The target is a SWIM-type domain-containing protein from Desulfobacterales.

Target sequence: MTLSDNPFKELTWVDLMLWTNKRTVAAGKTFFQTKKVRQLAMTRTGGILAWVDAEEPFATRVEYNEGDLIAECTCQPLGNACIHAIAVIIEYIAHLKKQLDVPVAPPNDERFYLL

Starting minibinder: QRRLSRREKRLLRRLFEIFEEYRRRGRAYEGILLAVRMVLRAEEDLSDSDKRYLIGKFLDMVEFAMEEEEEERRRQ

Folding the sequences together gives this model.
Amino acid sequence: MTLSDNPFKELTWVDLMLWTNKRTVAAGKTFFQTKKVRQLAMTRTGGILAWVDAEEPFATRVEYNEGDLIAECTCQPLGNACIHAIAVIIEYIAHLKKQLDVPVAPPNDERFYLL
Amino acid sequence: QRRLSRREKRLLRRLFEIFEEYRRRGRAYEGILLAVRMVLRAEEDLSDSDKRYLIGKFLDMVEFAMEEEEEERRRQ
């Protein structure tokens, strides 16, 4: 997948607001701004994966399938997404804008088993 | 928290685009009023509860966007 084919790159604040809500987006932005997202990686299916440091480290995965964002997190959110998923998306978009490499997680990455 | 249908997402995106056009011309207040009227007068089978939710969601989007623009201006 090339950078120009990356569906996450086209996501805007409006997209995140429509997916979740104002409070979730604002909180996720704060987690990004305070550098809570660690070990960002890509999944083999074109998604993203990270640790998010909150009251404990949460494993967070986000996939983008046919225009739909799908999130999983060890915080066990009740809704579509949690603040951690928003933070991971913003972190990834920031990496893309800075042209920073994001490694592909190996198949045995611990976070896959936790999720 | 209520899940938005695809039709509802398209409506909210269109309303926000209208708001942004008005805001770029310095007429944000008029853009907000127009968008709210569009929801209230919608001919779709939207209940009063649905209309209230959509207006609330639209206003949240506006507030977030205006806060983002203010923050961006401070960094410059």

All structures and effects on binding described here are computed predictions, not laboratory measurements.

## K9L+R13N

In the binder's first helix, Lys9 grazes target Leu18, and Arg13 forms a salt bridge with target Asp15. Going by the prediction, K9L+R13N probably impairs binding severely. No reliable bound structure emerges, so the new contacts are unknown. A short, neutral asparagine cannot make that salt bridge, which may explain the drop, though K9L could contribute.

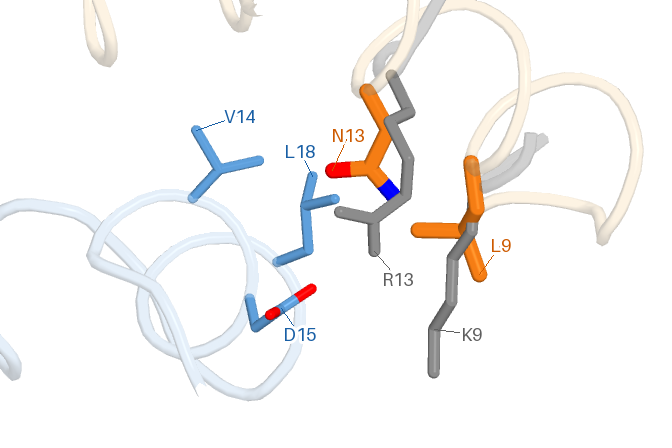
R13N and K9L near target Val14, Asp15 and Leu18, with old side chains gray, new ones orange and target residues blue. Each close-up shows one of several predicted models, with close polar atoms joined by dashes; the text goes by what most predictions agree on, which may be fewer bonds.

## F16P+M61F

Binder Phe16, in helix 1, rests against target Val14, while Met61, in helix 3, lies on target Met17 and Leu18. Once F16P+M61F is introduced, the design becomes a much weaker predicted binder, with no dependable placement. Proline may disrupt the helix, and a rigid ring may fit poorly where flexible methionine sits.

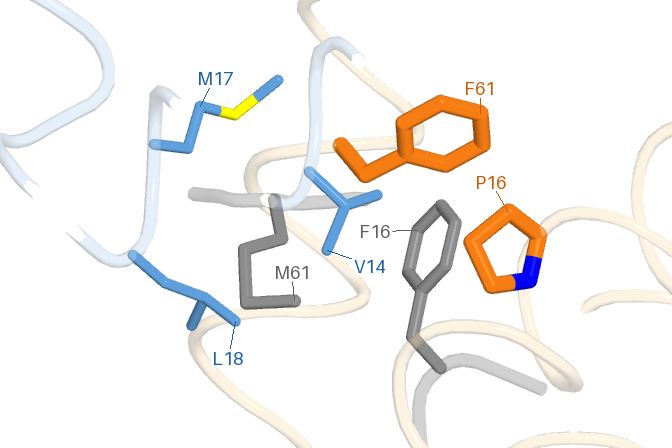
M61F and F16P with target Val14, Met17 and Leu18.

## E63D+F64V

On helix 3, Glu63 packs and pairs its charge with target Lys22, and Phe64 covers target Trp13, Met17, Lys22, Val25 and Ala26. E63D+F64V seems not to matter for predicted binding, so the starting design remains the current lead. Asp63 hardly reaches Lys22, Val64 loses Val25 and Ala26, and binder Glu68 stops packing against target Lys29. Binder Phe16 and Met61 both pick up target Trp13, which may compensate.

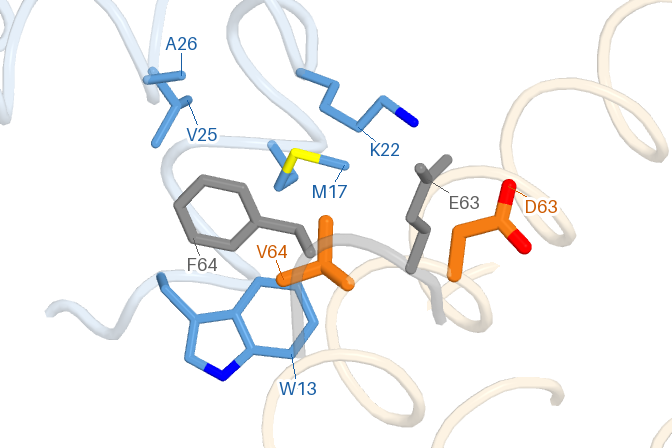
F64V and E63D with target Trp13, Met17, Lys22, Val25 and Ala26.

## R3H+M61R

Arg3, in the binder's opening loop, hydrogen-bonds to target Asn80, and Met61 covers target Met17 and Leu18. R3H+M61R probably does serious harm to binding, according to the model. The variant has no trustworthy bound arrangement. Pressing a charge against two hydrophobic side chains is a likely cost, although the loop substitution cannot be excluded.

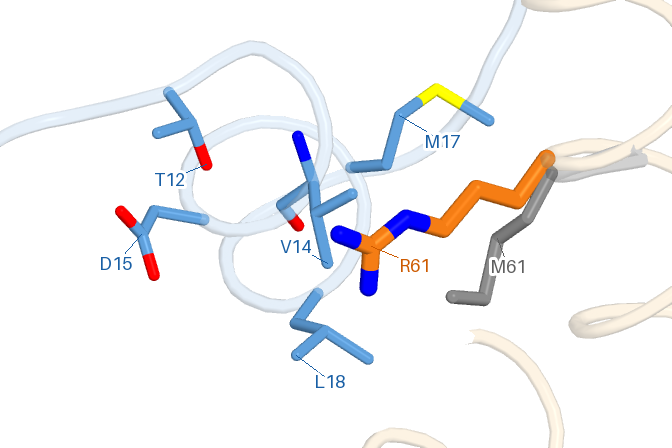
M61R laid onto the earlier design's pose, with target Thr12, Val14, Asp15, Met17 and Leu18.

## F64I

This substitution replaces only the binder ring spanning target Trp13, Met17, Lys22, Val25 and Ala26. With F64I in place, the binder is predicted to be weaker, and its position becomes uncertain. Isoleucine may cover the patch poorly, but size alone is no explanation, since the smaller valine is tolerated alongside E63D.

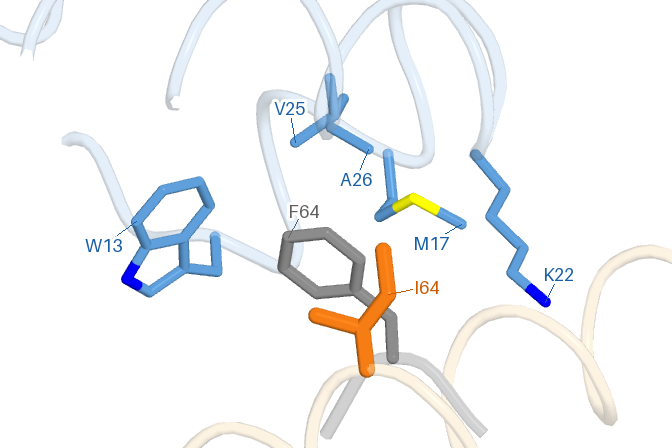
F64I with target Trp13, Met17, Lys22, Val25 and Ala26.

## E68L

Glu68, on binder helix 3, touches target Trp13 and Lys29 and forms a salt bridge with the latter. E68L seems to help predicted binding greatly, and this variant becomes the current lead. Leu68 gives up the bridge but still touches both residues. Leucine plausibly suits the tryptophan ring and the lysine's hydrocarbon stem better than a carboxylate, which is costly to strip of water.

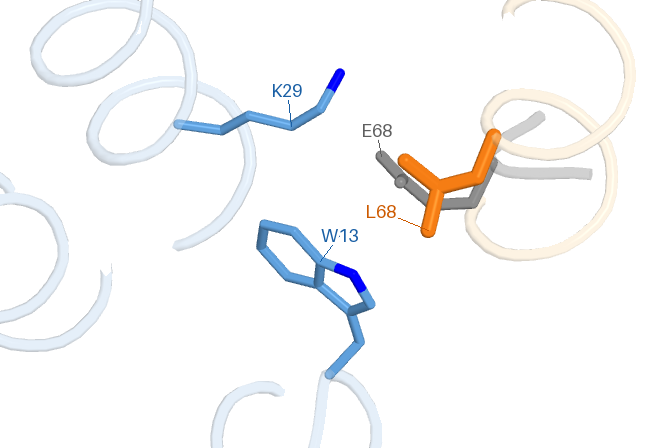
E68L with target Trp13 and Lys29.

## R13K+L68V

In the current lead, Arg13 pairs with target Asp15 and leans on Leu18, while binder Leu68 meets target Trp13 and Lys29. R13K+L68V is expected to impair binding sharply, and no credible complex results. Both substitutions look conservative, but lysine lacks arginine's broad hydrogen-bonding group and valine has less reach than leucine. Either could be responsible.

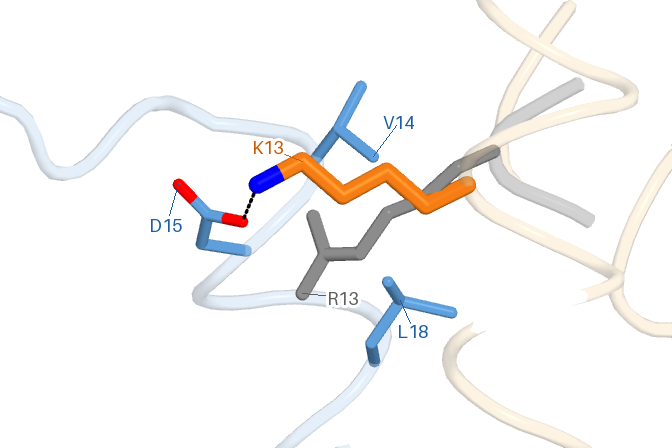
R13K with target Val14, Asp15 and Leu18.

## L4Q+K57Y

Leu4, in the binder's opening loop, sits against target Leu18. Lys57, on helix 3, hydrogen-bonds to the target backbone at Met17 and Thr20. Once L4Q+K57Y is introduced, modelled binding becomes far weaker. Tyr57 keeps both backbone bonds, but Gln4 only skims Leu18, and binder Lys9 loses its packing there. Poorer coverage of Leu18 may be the cause, as may the lost charge at position 57.

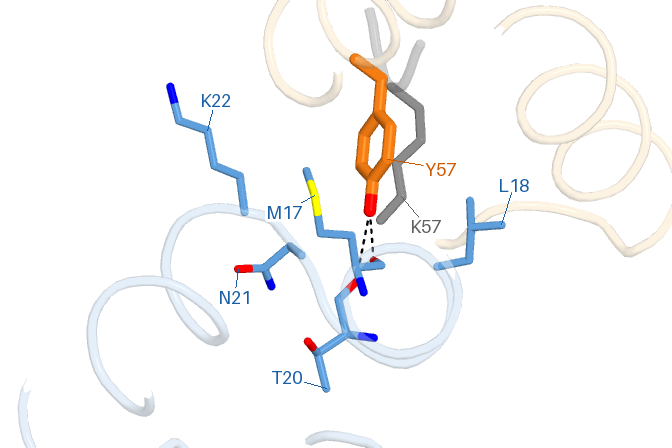
K57Y with target Met17, Leu18, Thr20, Asn21 and Lys22.

## E63Q+F64W

Binder Glu63 makes a salt bridge with target Lys22, beside the patch under binder Phe64. E63Q+F64W seems to hurt predicted binding badly. Gln63 hydrogen-bonds to Lys22, and Trp64 keeps the old ring's partners while adding target Lys29. However, binder Glu67 loses its own bridge to Lys22, and Leu68 comes off Lys29. The larger ring may crowd its neighbor, and the lost charge pairs may add to the cost.

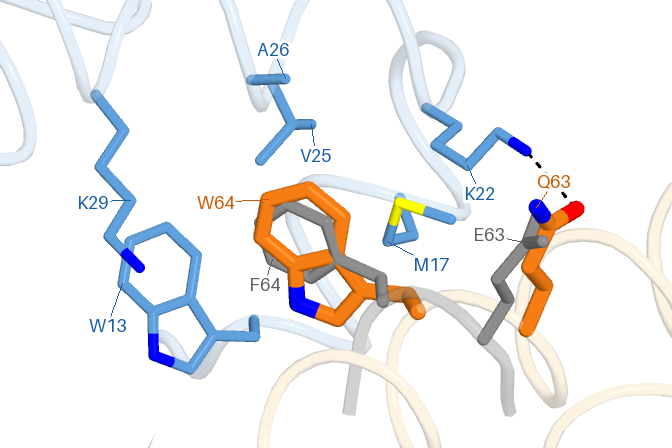
F64W and E63Q with target Trp13, Met17, Lys22, Val25, Ala26 and Lys29.

## F16L+E17R

On binder helix 1, Phe16 touches target Val14, while Glu17 has no lasting contact with the target. F16L+E17R probably improves binding, by the model's estimate, and both are carried forward. Leu16 still meets Val14, Arg17 finds no steady partner, and binder Lys9 stops packing against target Leu18. These contacts do not explain the gain, and neither substitution can be credited alone.

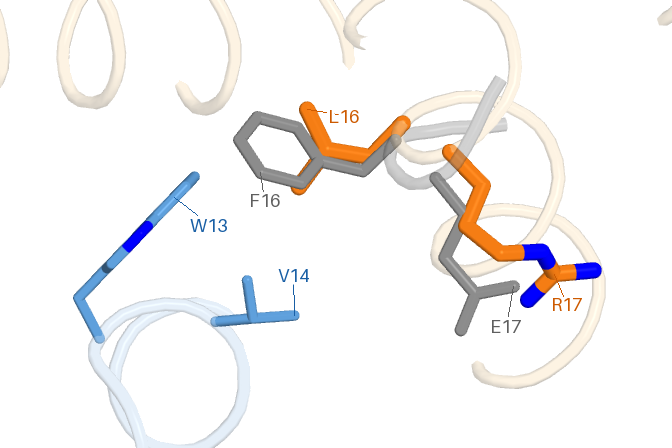
F16L and E17R with target Trp13 and Val14.

## K57Y+F64L

Binder Lys57 holds the target backbone at Met17 and Thr20, and Phe64 covers the patch around target Met17 and Val25. With K57Y+F64L, the design becomes a far weaker binder in the prediction and cannot be placed reliably. Both variants containing K57Y fare badly, which casts suspicion on it, but losing the aromatic ring could matter as much here.

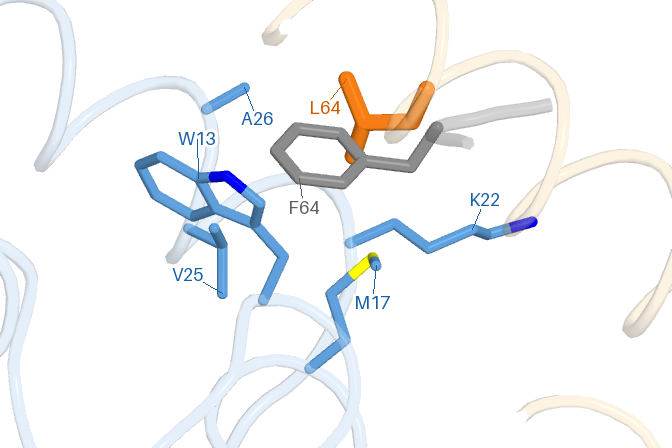
F64L with target Trp13, Met17, Lys22, Val25 and Ala26.

## E63D+E71R

Binder Glu63 lies against target Lys22. Further along helix 3, Glu71 makes a salt bridge with target Lys29 and a hydrogen bond to Gln33. E63D+E71R seems to hurt computed binding. Asp63 scarcely reaches Lys22, and Arg71 brings a positive charge close to Lys29. Binder Phe64 and Leu68 also lose target Ala26 and Lys29, respectively. Repulsion is the likelier cause, given that E63D is tolerated with F64V.

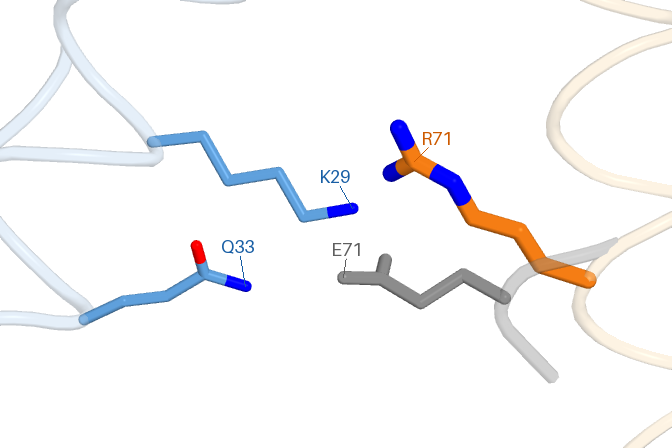
E71R with target Lys29 and Gln33.

## L16V+A65G

Binder Leu16 contacts target Val14, and Ala65, on helix 3, has no consistent target partner. L16V+A65G probably makes no difference to modelled binding, and neither is kept. Val16 only brushes Val14, Gly65 gains no steady contact, and binder Gln1 loses a hydrogen bond to target Asn21. Those interactions may contribute little.

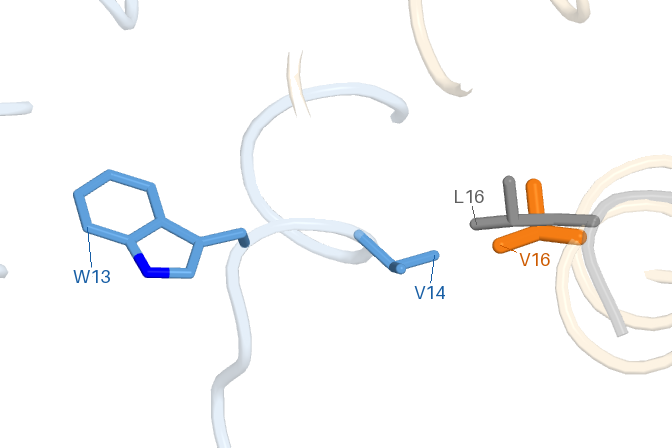
L16V with target Trp13 and Val14.

## L16I+D60E

Binder Leu16 rests on target Val14, and Asp60, on helix 3, touches target Lys22. Once L16I+D60E is introduced, the design becomes a tighter predicted binder and takes over as the current lead. Ile16 shifts to target Trp13. Glu60 lies along target Met17, Asn21 and Lys22 and hydrogen-bonds to the Lys22 backbone. Its extra methylene plausibly supplies the reach, although Ile16 may share the credit.

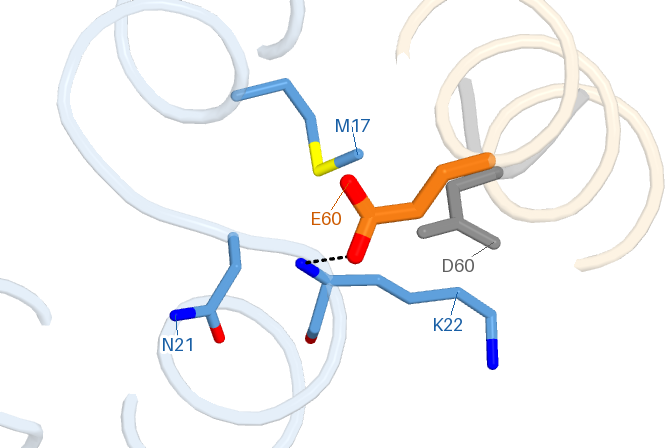
D60E with target Met17, Asn21 and Lys22.

## E20Q+E44D

Glu20, on binder helix 1, just grazes target Trp13, and Glu44 sits in a loop without steady target contact. E20Q+E44D seems not to matter for predicted binding, and the current lead stays. Gln20 and Asp44 are just as peripheral, which probably explains the lack of effect.

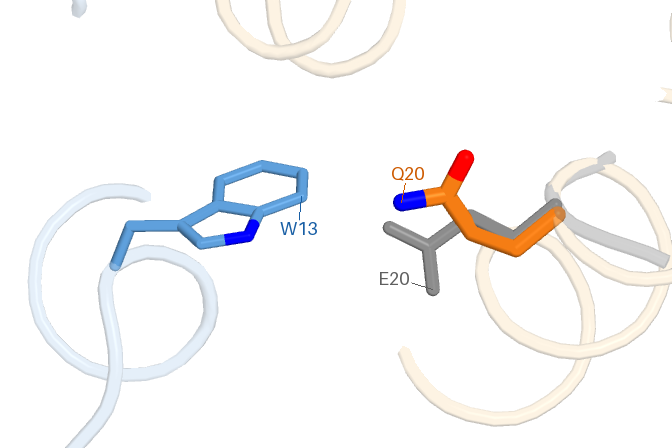
E20Q with target Trp13.

## F64Y

Binder Phe64 still spans target Trp13, Met17, Lys22, Val25 and Ala26. F64Y is expected to leave binding about the same and is not adopted. Tyr64 retains every partner except Ala26, and binder Glu63 regains a salt bridge with Lys22. The similar ring apparently does much the same job.

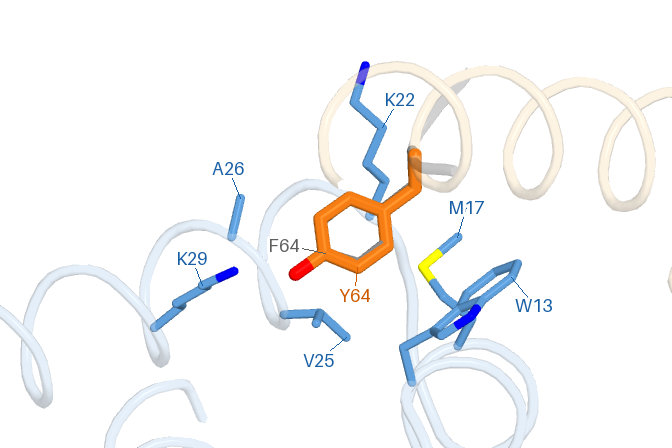
F64Y with target Trp13, Met17, Lys22, Val25, Ala26 and Lys29.

## E60L

Binder Glu60 contacts target Met17, Asn21 and Lys22, with a hydrogen bond to the Lys22 backbone. Once E60L is introduced, predicted binding weakens. Leu60 makes only glancing contact with Met17 and Lys22, though binder Glu63 gains a salt bridge to Lys22. Leucine's side chain cannot hydrogen-bond, which suggests that this site needs a polar tip as well as reach.

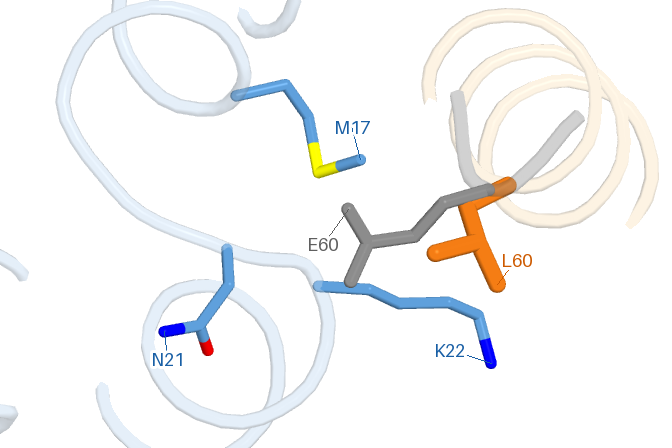
E60L with target Met17, Asn21 and Lys22.

## What the predictions favor

The best design is the L16I+D60E variant, which differs from the start by F16I+E17R+D60E+E68L. It is predicted to bind far better than the starting design, with a confidently modelled interface.

Final sequence: QRRLSRREKRLLRRLIRIFEEYRRRGRAYEGILLAVRMVLRAEEDLSDSDKRYLIGKFLEMVEFAMELEEEERRRQ

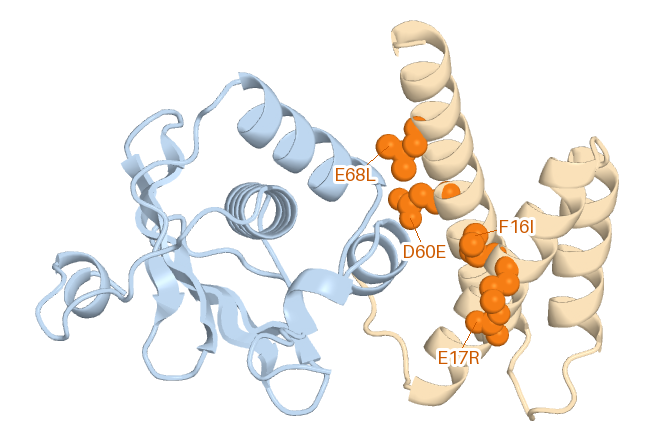
The final complex, with the target pale blue, the binder pale orange and side chains that differ from the start as orange spheres.

The predictions favor a hydrophobic face on binder helix 3: Met61 over target Trp13, Val14, Met17 and Leu18, phenylalanine or tyrosine at 64, and Leu68 against target Trp13 and Lys29. Leucine at 68 is the only gain traced to a single substitution. Binder Leu4 and Leu12 cover target Leu18, while position 16 accepts several hydrophobic side chains.

Around that face, they favor long polar side chains: Lys57 and Glu60 for the target backbone, Arg13 for target Asp15, and glutamates at 63, 67 and 71 facing target Lys22 and Lys29.

They argue against isoleucine at 64 and leucine at 60. Less certainly, because the evidence comes from paired substitutions, they also disfavor positive charge at 61 or 71, proline in helix 1, a polar residue at 4, tyrosine at 57, tryptophan or leucine at 64, and shorter side chains at 13 or 68.